The one acidic side chain at this site is an aspartate, set among arginines and lysines. It lies on the target, an EAL domain-containing protein, from a family best known for breaking down the bacterial messenger cyclic di-GMP. The binder is a 70-residue minibinder: two helices joined by a loop. All structures here are modelled, and every effect on binding is a prediction drawn from them, not a measurement.

Target sequence: MAEQNVITLMLDDLAQQQPIRTALSIGLNLTNDLSDLNIQFSHFNASVFLNLPFQQRYDLAVVRLNDLELQQFNPQQKTQLIVKLRDLWAKRIVVCAEVQDEKLMRALGFQQLFDYQLIEQQSVWLFNILDYKQVPDWLNAKYWANPENWNKYRW

Starting binder, the first current lead: QEEELEEEEEELMEYLELSRDWFEDELEEIEDEGDDEEELEFIRRDLMNLLDNFYEEVMEFFEERRRQRQ

The predicted pose of the binder on its target:
Amino acid sequence: MAEQNVITLMLDDLAQQQPIRTALSIGLNLTNDLSDLNIQFSHFNASVFLNLPFQQRYDLAVVRLNDLELQQFNPQQKTQLIVKLRDLWAKRIVVCAEVQDEKLMRALGFQQLFDYQLIEQQSVWLFNILDYKQVPDWLNAKYWANPENWNKYRW
Amino acid sequence: QEEELEEEEEELMEYLELSRDWFEDELEEIEDEGDDEEELEFIRRDLMNLLDNFYEEVMEFFEERRRQRQ
Repeated sequence: MAEQNVITLMLDDLAQQQPIRTALSIGLNLTNDLSDLNIQFSHFNASVFLNLPFQQRYDLAVVRLNDLELQQFNPQQKTQLIVKLRDLWAKRIVVCAEVQDEKLMRALGFQQLFDYQLIEQQSVWLFNILDYKQVPDWLNAKYWANPENWNKYRW
Repeated sequence: QEEELEEEEEELMEYLELSRDWFEDELEEIEDEGDDEEELEFIRRDLMNLLDNFYEEVMEFFEERRRQRQ
């Protein structure tokens, strides 16, 4: 199965779990494959994205690190790209990574998805802020267990 | 409203603090597994500098929105 077909199948599954109204992609262009999901896609060039000021928080980001431009990034540039997405630009991030980038994905808090691993020497990684904020109640169990407060932190 | 923008800014700033704490915990857990500690320390230093810059980006973003609402 082609890499892009696997990503498309995964996006359909993710859209069923949580609504996706806006999405961005870096390292691949997904606009034609997902038009019937009613998603507003934006495609960014990786080096341009690194220099953009924060403008909008998207429901999903999809990054393919195998892209020729991204393969020229050093570890610092890759870290900057992924952290910028995690902290500012996206609520969920999917990264298609190669073996050399797997330690970086773990260091940045991503979880590997094995259900979609059909591409040799590549792995799929997900960060979802809703799953990550399910922490024990060391502060206030009523506060963190309340869905209304949980949504407030995720604007 | 002015109060709505202040609330959004506070929420994002609090998220950046939580995210910083999460990154520190994640990197510490990886170091305990015995991986390449020198590479992880390099990532840790770059990460902390980057997170500091994000506070400035968030402040500028909301200042611009407040100017546009006047």

That aspartate is target D87. Its basic neighbours include R57, R86, K103, R106 and K133, while V83, L88, L108, I129 and Y132 offer greasier surface. Each round changes the current lead. Try to guess each result before reading it.

## Round 1: E26Q and M59R

Would E26Q, on helix 1, together with M59R, on helix 2, count as an affinity-maturing change?

Result: No, the pair is predicted to erode affinity, so the starting design stays the current lead. Binder E26 forms a salt bridge with target R86 and a hydrogen bond with Y132; Q26 keeps no steady contact. Residue 59 touches nothing before or after. The binder also shifts, and Y15 loses D87. A likely factor is that glutamine has no charge to pair with R86, though the mutations are not separated.

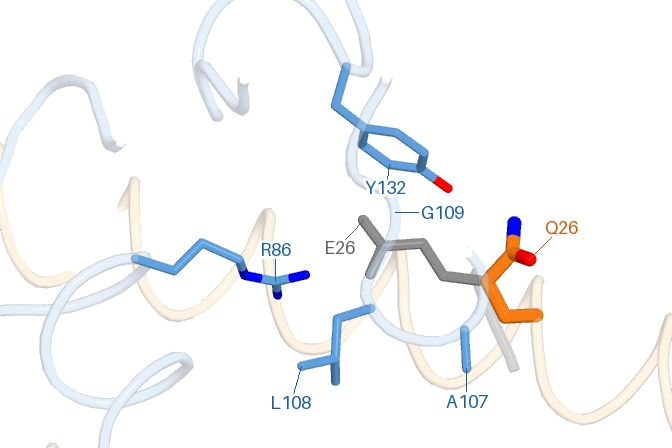
Close-up of E26Q, with the old side chain gray, the new one orange and target residues R86, A107, L108, G109 and Y132 blue. Only one of the repeated predictions is pictured each time, with dashes for its possible hydrogen bonds; the description keeps to bonds found in a majority of the models.

## Round 2: S19I and W22E

Could S19I and W22E, both on helix 1, boost the binder's hold on the target?

Result: No, binding is predicted to weaken, and the lead is unchanged. S19 gives up a hydrogen bond to target D87, but as isoleucine it still rests against that residue. W22 lies on Y132 and K133; E22 touches only I129. Glutamate lacks tryptophan's broad aromatic surface, which may explain part of the drop, but the two mutations share the result.

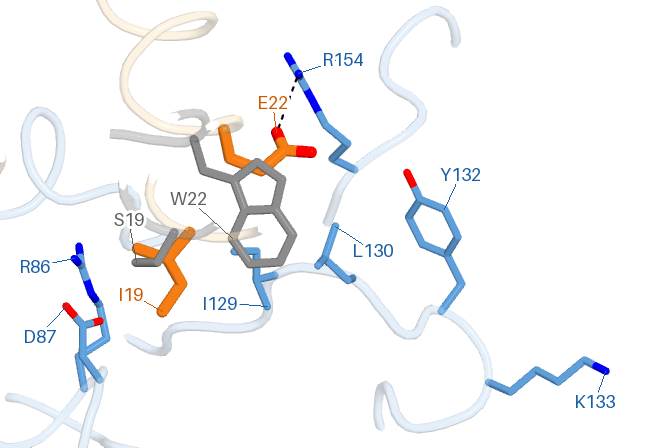
Close-up of W22E and S19I, with target residues including D87, I129, Y132 and K133.

## Round 3: D25R and D46Q

How would you classify the effect of D25R, late in helix 1, and D46Q, on helix 2: increased, decreased or unchanged binding?

Result: Decreased, by prediction, and the lead stays. Locally, contacts are gained: R25 reaches target L139, where D25 touched nothing, and Q46 keeps Q76 and adds T79. Elsewhere the binder shifts, costing Y15 its hydrogen bond to the backbone of R86 and W22 its contact with K133. Both mutations remove a negative charge facing a largely basic site, which may contribute.

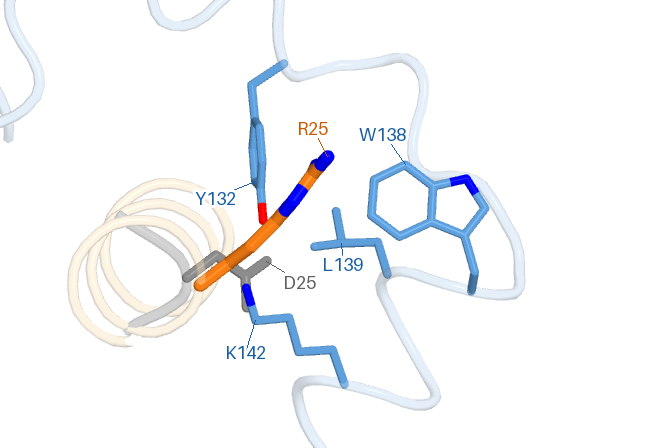
Close-up of D25R, the old binder laid onto the new pose, with target residues Y132, W138, L139 and K142.

## Round 4: E7Y, D36W and L51P

Should the trio of E7Y on helix 1, D36W in the loop and L51P on helix 2 be avoided?

Result: Yes, predicted binding drops sharply, and the lead is kept. Before the change, E7 has no steady contact, D36 only grazes target K103, and L51 only brushes V83 and D87. Afterwards the model cannot place the binder reliably, so there are no new contacts to interpret. Proline tends to disrupt helices, making L51P a plausible contributor, but nothing isolates it.

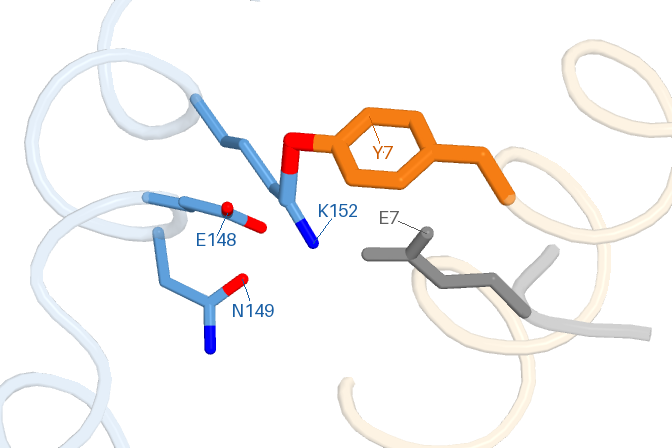
Close-up of E7Y, with target residues E148, N149 and K152.

## Round 5: Y15D and F54S

Which tag suits Y15D on helix 1 plus F54S on helix 2: better, worse or tie?

Result: Worse, according to the prediction, so the lead does not change. D15 gains salt bridges with target R57 and K133 but loses Y15's contact with D87 and its hydrogen bond to the backbone of R86. S54 bonds to D87 and still touches L88, while F54's contacts with V83 and K84 go. The binder shifts too, and S19 loses its bond to D87. With gains and losses on both sides, the contacts do not settle the cause.

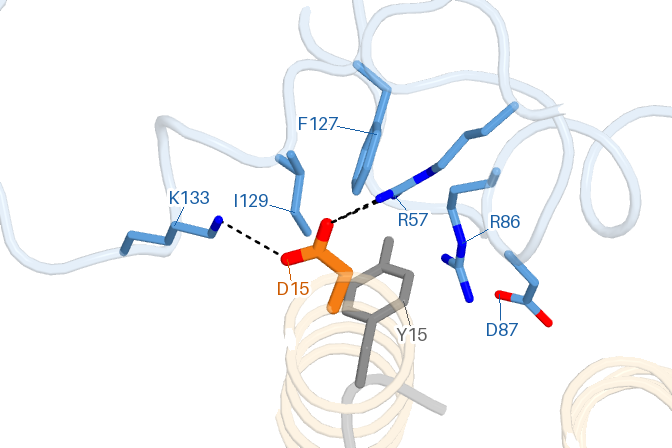
Close-up of Y15D, with target residues R57, R86, D87, F127, I129 and K133.

## Round 6: E10R and I30F

Is complex formation favoured or disfavoured by E10R on helix 1 with I30F in the loop?

Result: Disfavoured, the model predicts, and the lead remains. Position 10 has no steady contact either way. I30 rests on target R106, whereas F30 only skims it. The binder shifts, and E26 loses G109 and its packing against Y132. Arginine adds positive charge to a binder facing a basic site, a possible cost, but I30F's share cannot be separated.

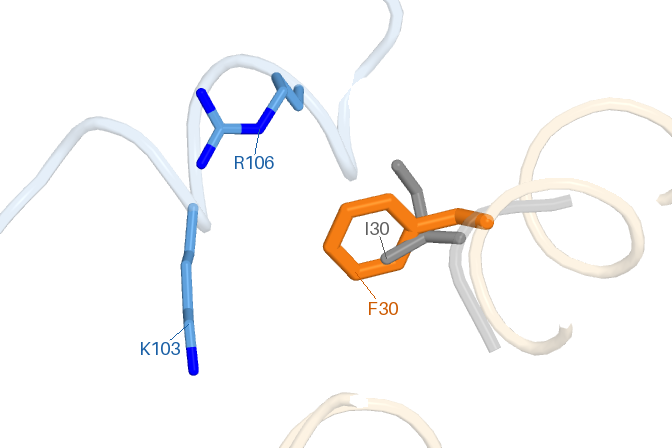
Close-up of I30F, with target residues K103 and R106.

## Round 7: S19I, F23M and F54S

Would S19I and F23M on helix 1, with F54S on helix 2, be an affinity-maturing set?

Result: Yes, affinity is predicted to improve, and this triple mutant becomes the current lead. I19 loses the hydrogen bond to target D87 but lies against R86 and D87. M23 barely meets R86, giving up F23's contacts with V83 and L108. S54 bonds to D87 and keeps L88. The binder shifts, and W22 now covers L108 and G109. Serine's small, polar side chain plausibly suits D87, but the gain belongs to the set.

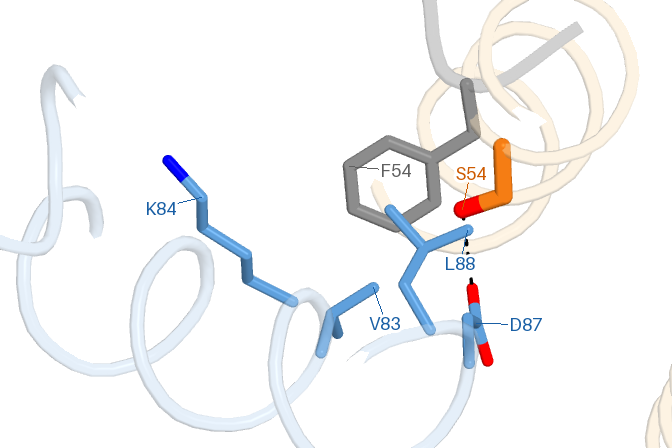
Close-up of F54S, with target residues V83, K84, D87 and L88.

## Round 8: Y15F and E33D

Could Y15F on helix 1 and E33D in the loop strengthen binding?

Result: No, they are predicted to weaken it, and the Round 7 design stays in the lead. F15 still touches target D87 and I129 but loses R57 and the hydrogen bond to the backbone of R86. Position 33 has no steady contact in either version. Phenylalanine lacks tyrosine's hydroxyl, so the lost hydrogen bond is a likely reason.

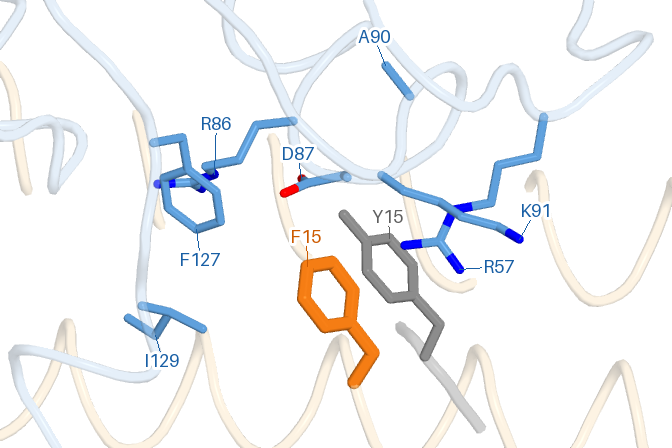
Close-up of Y15F, with target residues including R57, R86, D87 and I129.

## Round 9: L16S, E26K and I43L

Classify L16S and E26K on helix 1, with I43L on helix 2: is binding increased, decreased or unchanged?

Result: Decreased, and by a large predicted margin; the lead holds. L16 sits against target D87, while S16 only grazes it. E26 and I43 had slight contacts, with Y132 and A107, and their replacements have none that last. Serine is smaller than leucine and covers less surface, which may matter here, but three mutations share the loss.

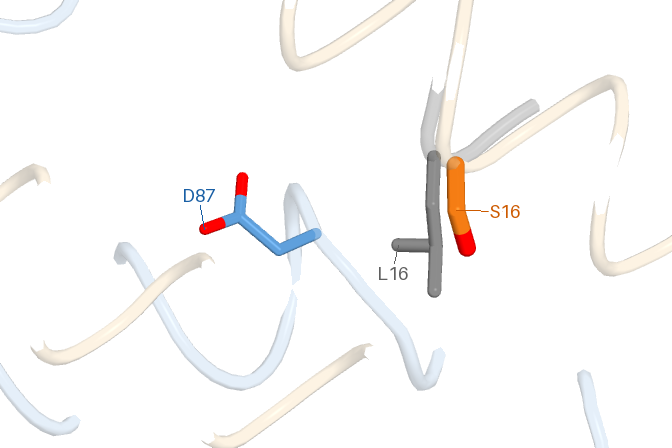
Close-up of L16S, the old binder laid onto the new pose, with target residue D87.

## Round 10: W22E and S54T

Should W22E on helix 1 and S54T on helix 2 be avoided?

Result: Yes, predicted binding falls steeply, and the lead is unchanged. In the lead, W22 covers target L108, G109, I129 and Y132, and S54 hydrogen-bonds to D87. With both replaced, the model finds no dependable placement, so new contacts cannot be read. Swapping a large aromatic for a charged side chain on this greasy patch is a probable factor, though S54T may add to it.

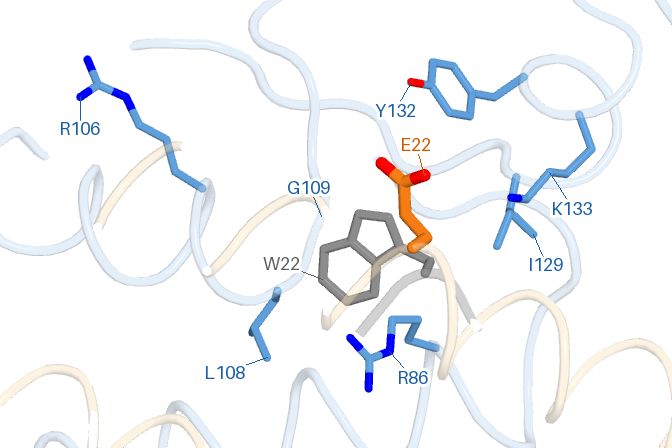
Close-up of W22E, with target residues including L108, G109, I129 and Y132.

## Round 11: Y15Q and V58W

Better, worse or tie: which tag fits Y15Q on helix 1 with V58W on helix 2?

Result: Worse, and the predicted loss is large, so the lead stays. Q15 keeps only target I129, losing R57, D87 and the hydrogen bond to the backbone of R86. W58 grazes L88 just as V58 did. I19 also loses D87. Glutamine has no aromatic ring to cover this surface, a likely part of the loss.

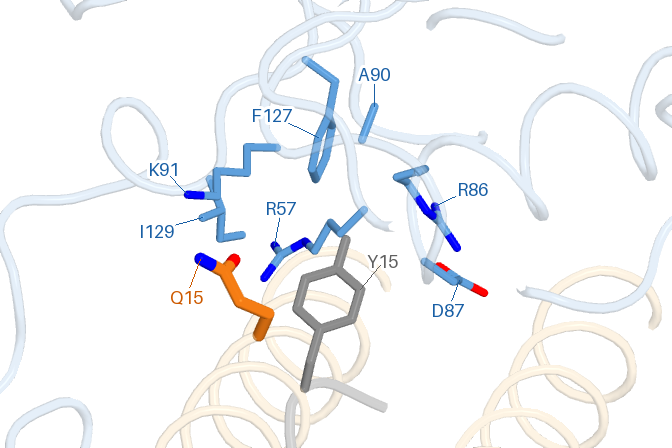
Close-up of Y15Q, with target residues including R57, R86, D87 and I129.

## Round 12: L16I and W22E

Does the helix 1 pair L16I and W22E favour or disfavour complex formation?

Result: It strongly disfavours it, by prediction, and the lead survives. I16 only skims target D87 and L88, where L16 sat firmly against D87. E22 gains a salt bridge with K133 and still touches Y132, but loses L108, G109 and I129. The new charge pair probably does not repay the lost aromatic surface, although L16I may also contribute.

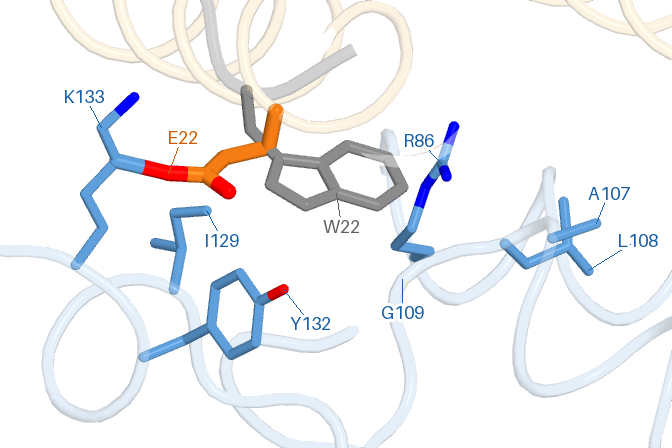
Close-up of W22E, with target residues including L108, I129, Y132 and K133.

## Round 13: I30F and F42A

Would I30F in the loop and F42A on helix 2 mature the binder's affinity?

Result: Yes, affinity is predicted to rise, and this design becomes the current lead. Neither position has a steady contact with the target before or after the change, so the contacts do not explain the gain. Nor can it be assigned to one mutation.

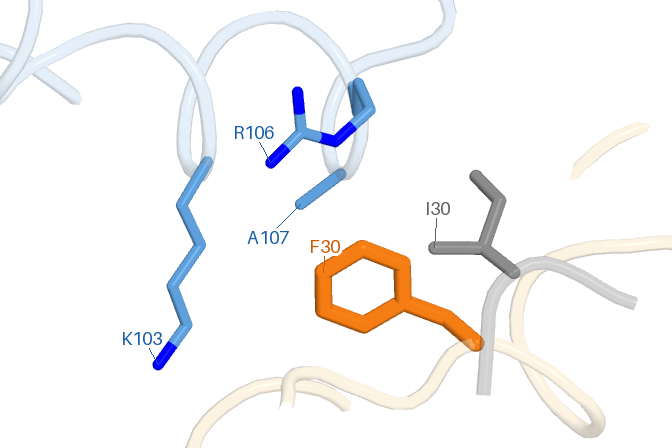
Close-up of I30F, with target residues K103, R106 and A107.

## Round 14: Y15D and I43M

Could Y15D on helix 1 and I43M on helix 2 boost binding?

Result: Yes, a gain is predicted, and the pair joins the current lead. Y15 touches target R57, R86, D87 and I129 and bonds to the backbone of R86. D15 keeps R57 and I129 and forms salt bridges with R57 and K133. M43 newly reaches A107, and so does W22. An acid between two basic residues is a sensible charge match, but M43 may share the credit.

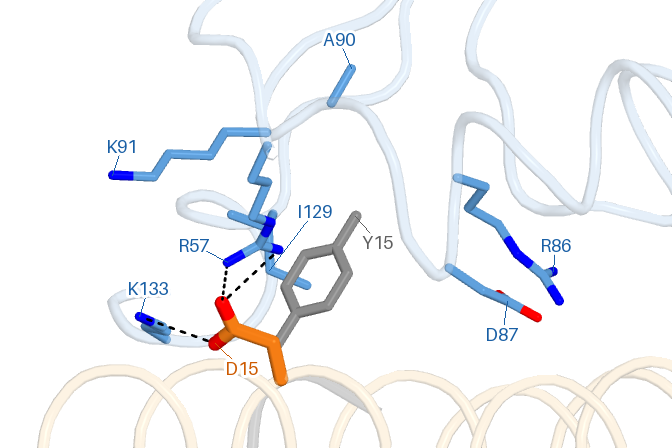
Close-up of Y15D, with target residues including R57, R86, D87, I129 and K133.

## Round 15: E11D and L12N

Is binding increased, decreased or unchanged by E11D and L12N, neighbours on helix 1?

Result: Essentially unchanged, by prediction, and the pair is not carried forward. E11 lightly touches target R57, K91 and K133; D11 reaches only R57. L12 rests on F54 and R57, while N12 hydrogen-bonds to R57 instead. A polar contact may roughly make up for the lost greasy one.

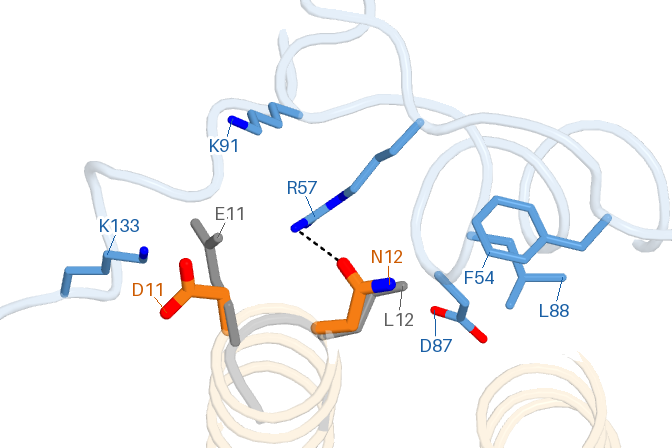
Close-up of L12N and E11D, with target residues including F54, R57, K91 and K133.

## Round 16: D25S and S54V

Should D25S on helix 1 and S54V on helix 2 be avoided?

Result: Yes, a large drop in binding is predicted, and the Round 14 design keeps the lead. Position 25 has no steady contact either way. V54 still touches target D87 and L88 but loses the hydrogen bond to D87, which valine's nonpolar side chain cannot make. That is a likely cause. In the loop, F30 also loses R106, and D32 loses K103 and its salt bridge with R106.

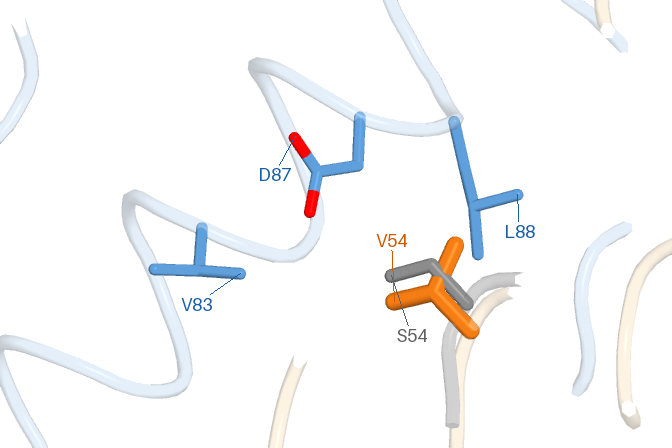
Close-up of S54V, with target residues V83, D87 and L88.

## Round 17: L12V, L47K and L50A

Which tag belongs to L12V on helix 1 with L47K and L50A on helix 2: better, worse or tie?

Result: Worse, with a large predicted loss, so the lead is not replaced. V12 only grazes target R57 and D87, losing F54. K47 keeps L108 and bonds to the backbone of A107, and A50 still touches V83. Farther away, W22 loses A107, and F30 loses K103 and R106. All three mutations give up leucine's greasy bulk, a plausible shared cause.

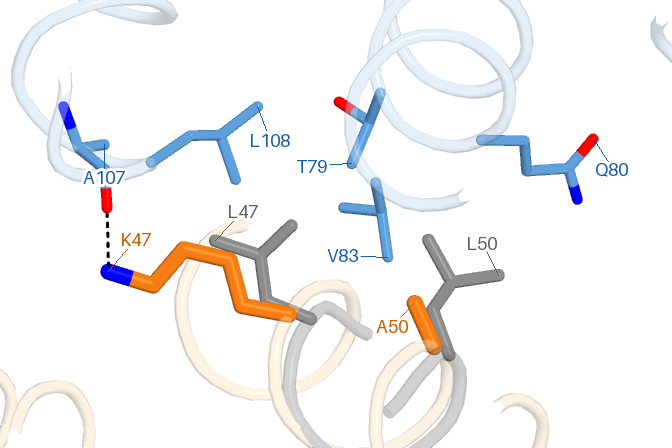
Close-up of L47K and L50A, with target residues T79, Q80, V83, A107 and L108.

## What does this target want from a binder?

The overall best is the Round 14 design, predicted to bind far better than the start. It carries Y15D, S19I, F23M, I30F, F42A, I43M and F54S.

Final binder sequence: QEEELEEEEEELMEDLELIRDWMEDELEEFEDEGDDEEELEAMRRDLMNLLDNSYEEVMEFFEERRRQRQ

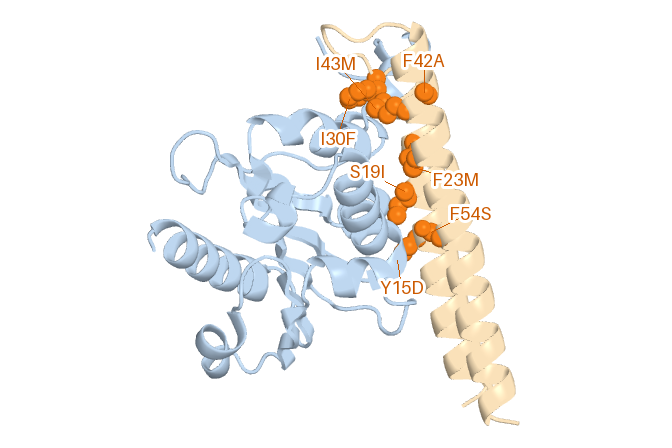
The whole final complex, target pale blue and binder pale orange, with the side chains that differ from the start as orange spheres.

The predictions favor a large aromatic at position 22, where W22 covers A107, L108, G109 and Y132; glutamate there falls in all three of its rounds, always with a partner. They favor leucine at 16, against D87, since serine and isoleucine both sit in steep losses. Serine at 54 suits D87, while threonine and valine fare badly in combination.

Position 15 calls for a side chain that can engage the basic residues. Aspartate pairs with R57 and K133, yet it loses in one combination and wins in another, so context matters. Tyrosine serves well before it; phenylalanine and glutamine do not. Position 12 seems to accept leucine or asparagine, and leucines at 47 and 50 meet L108 and V83. In the loop, D32 and D35 pair with R106 and K103, beside F30, whose benefit also depends on its partners.

What to avoid is extra positive charge: every mutation to arginine or lysine here belongs to a losing round, though none is tested alone. Proline within helix 2 also looks risky.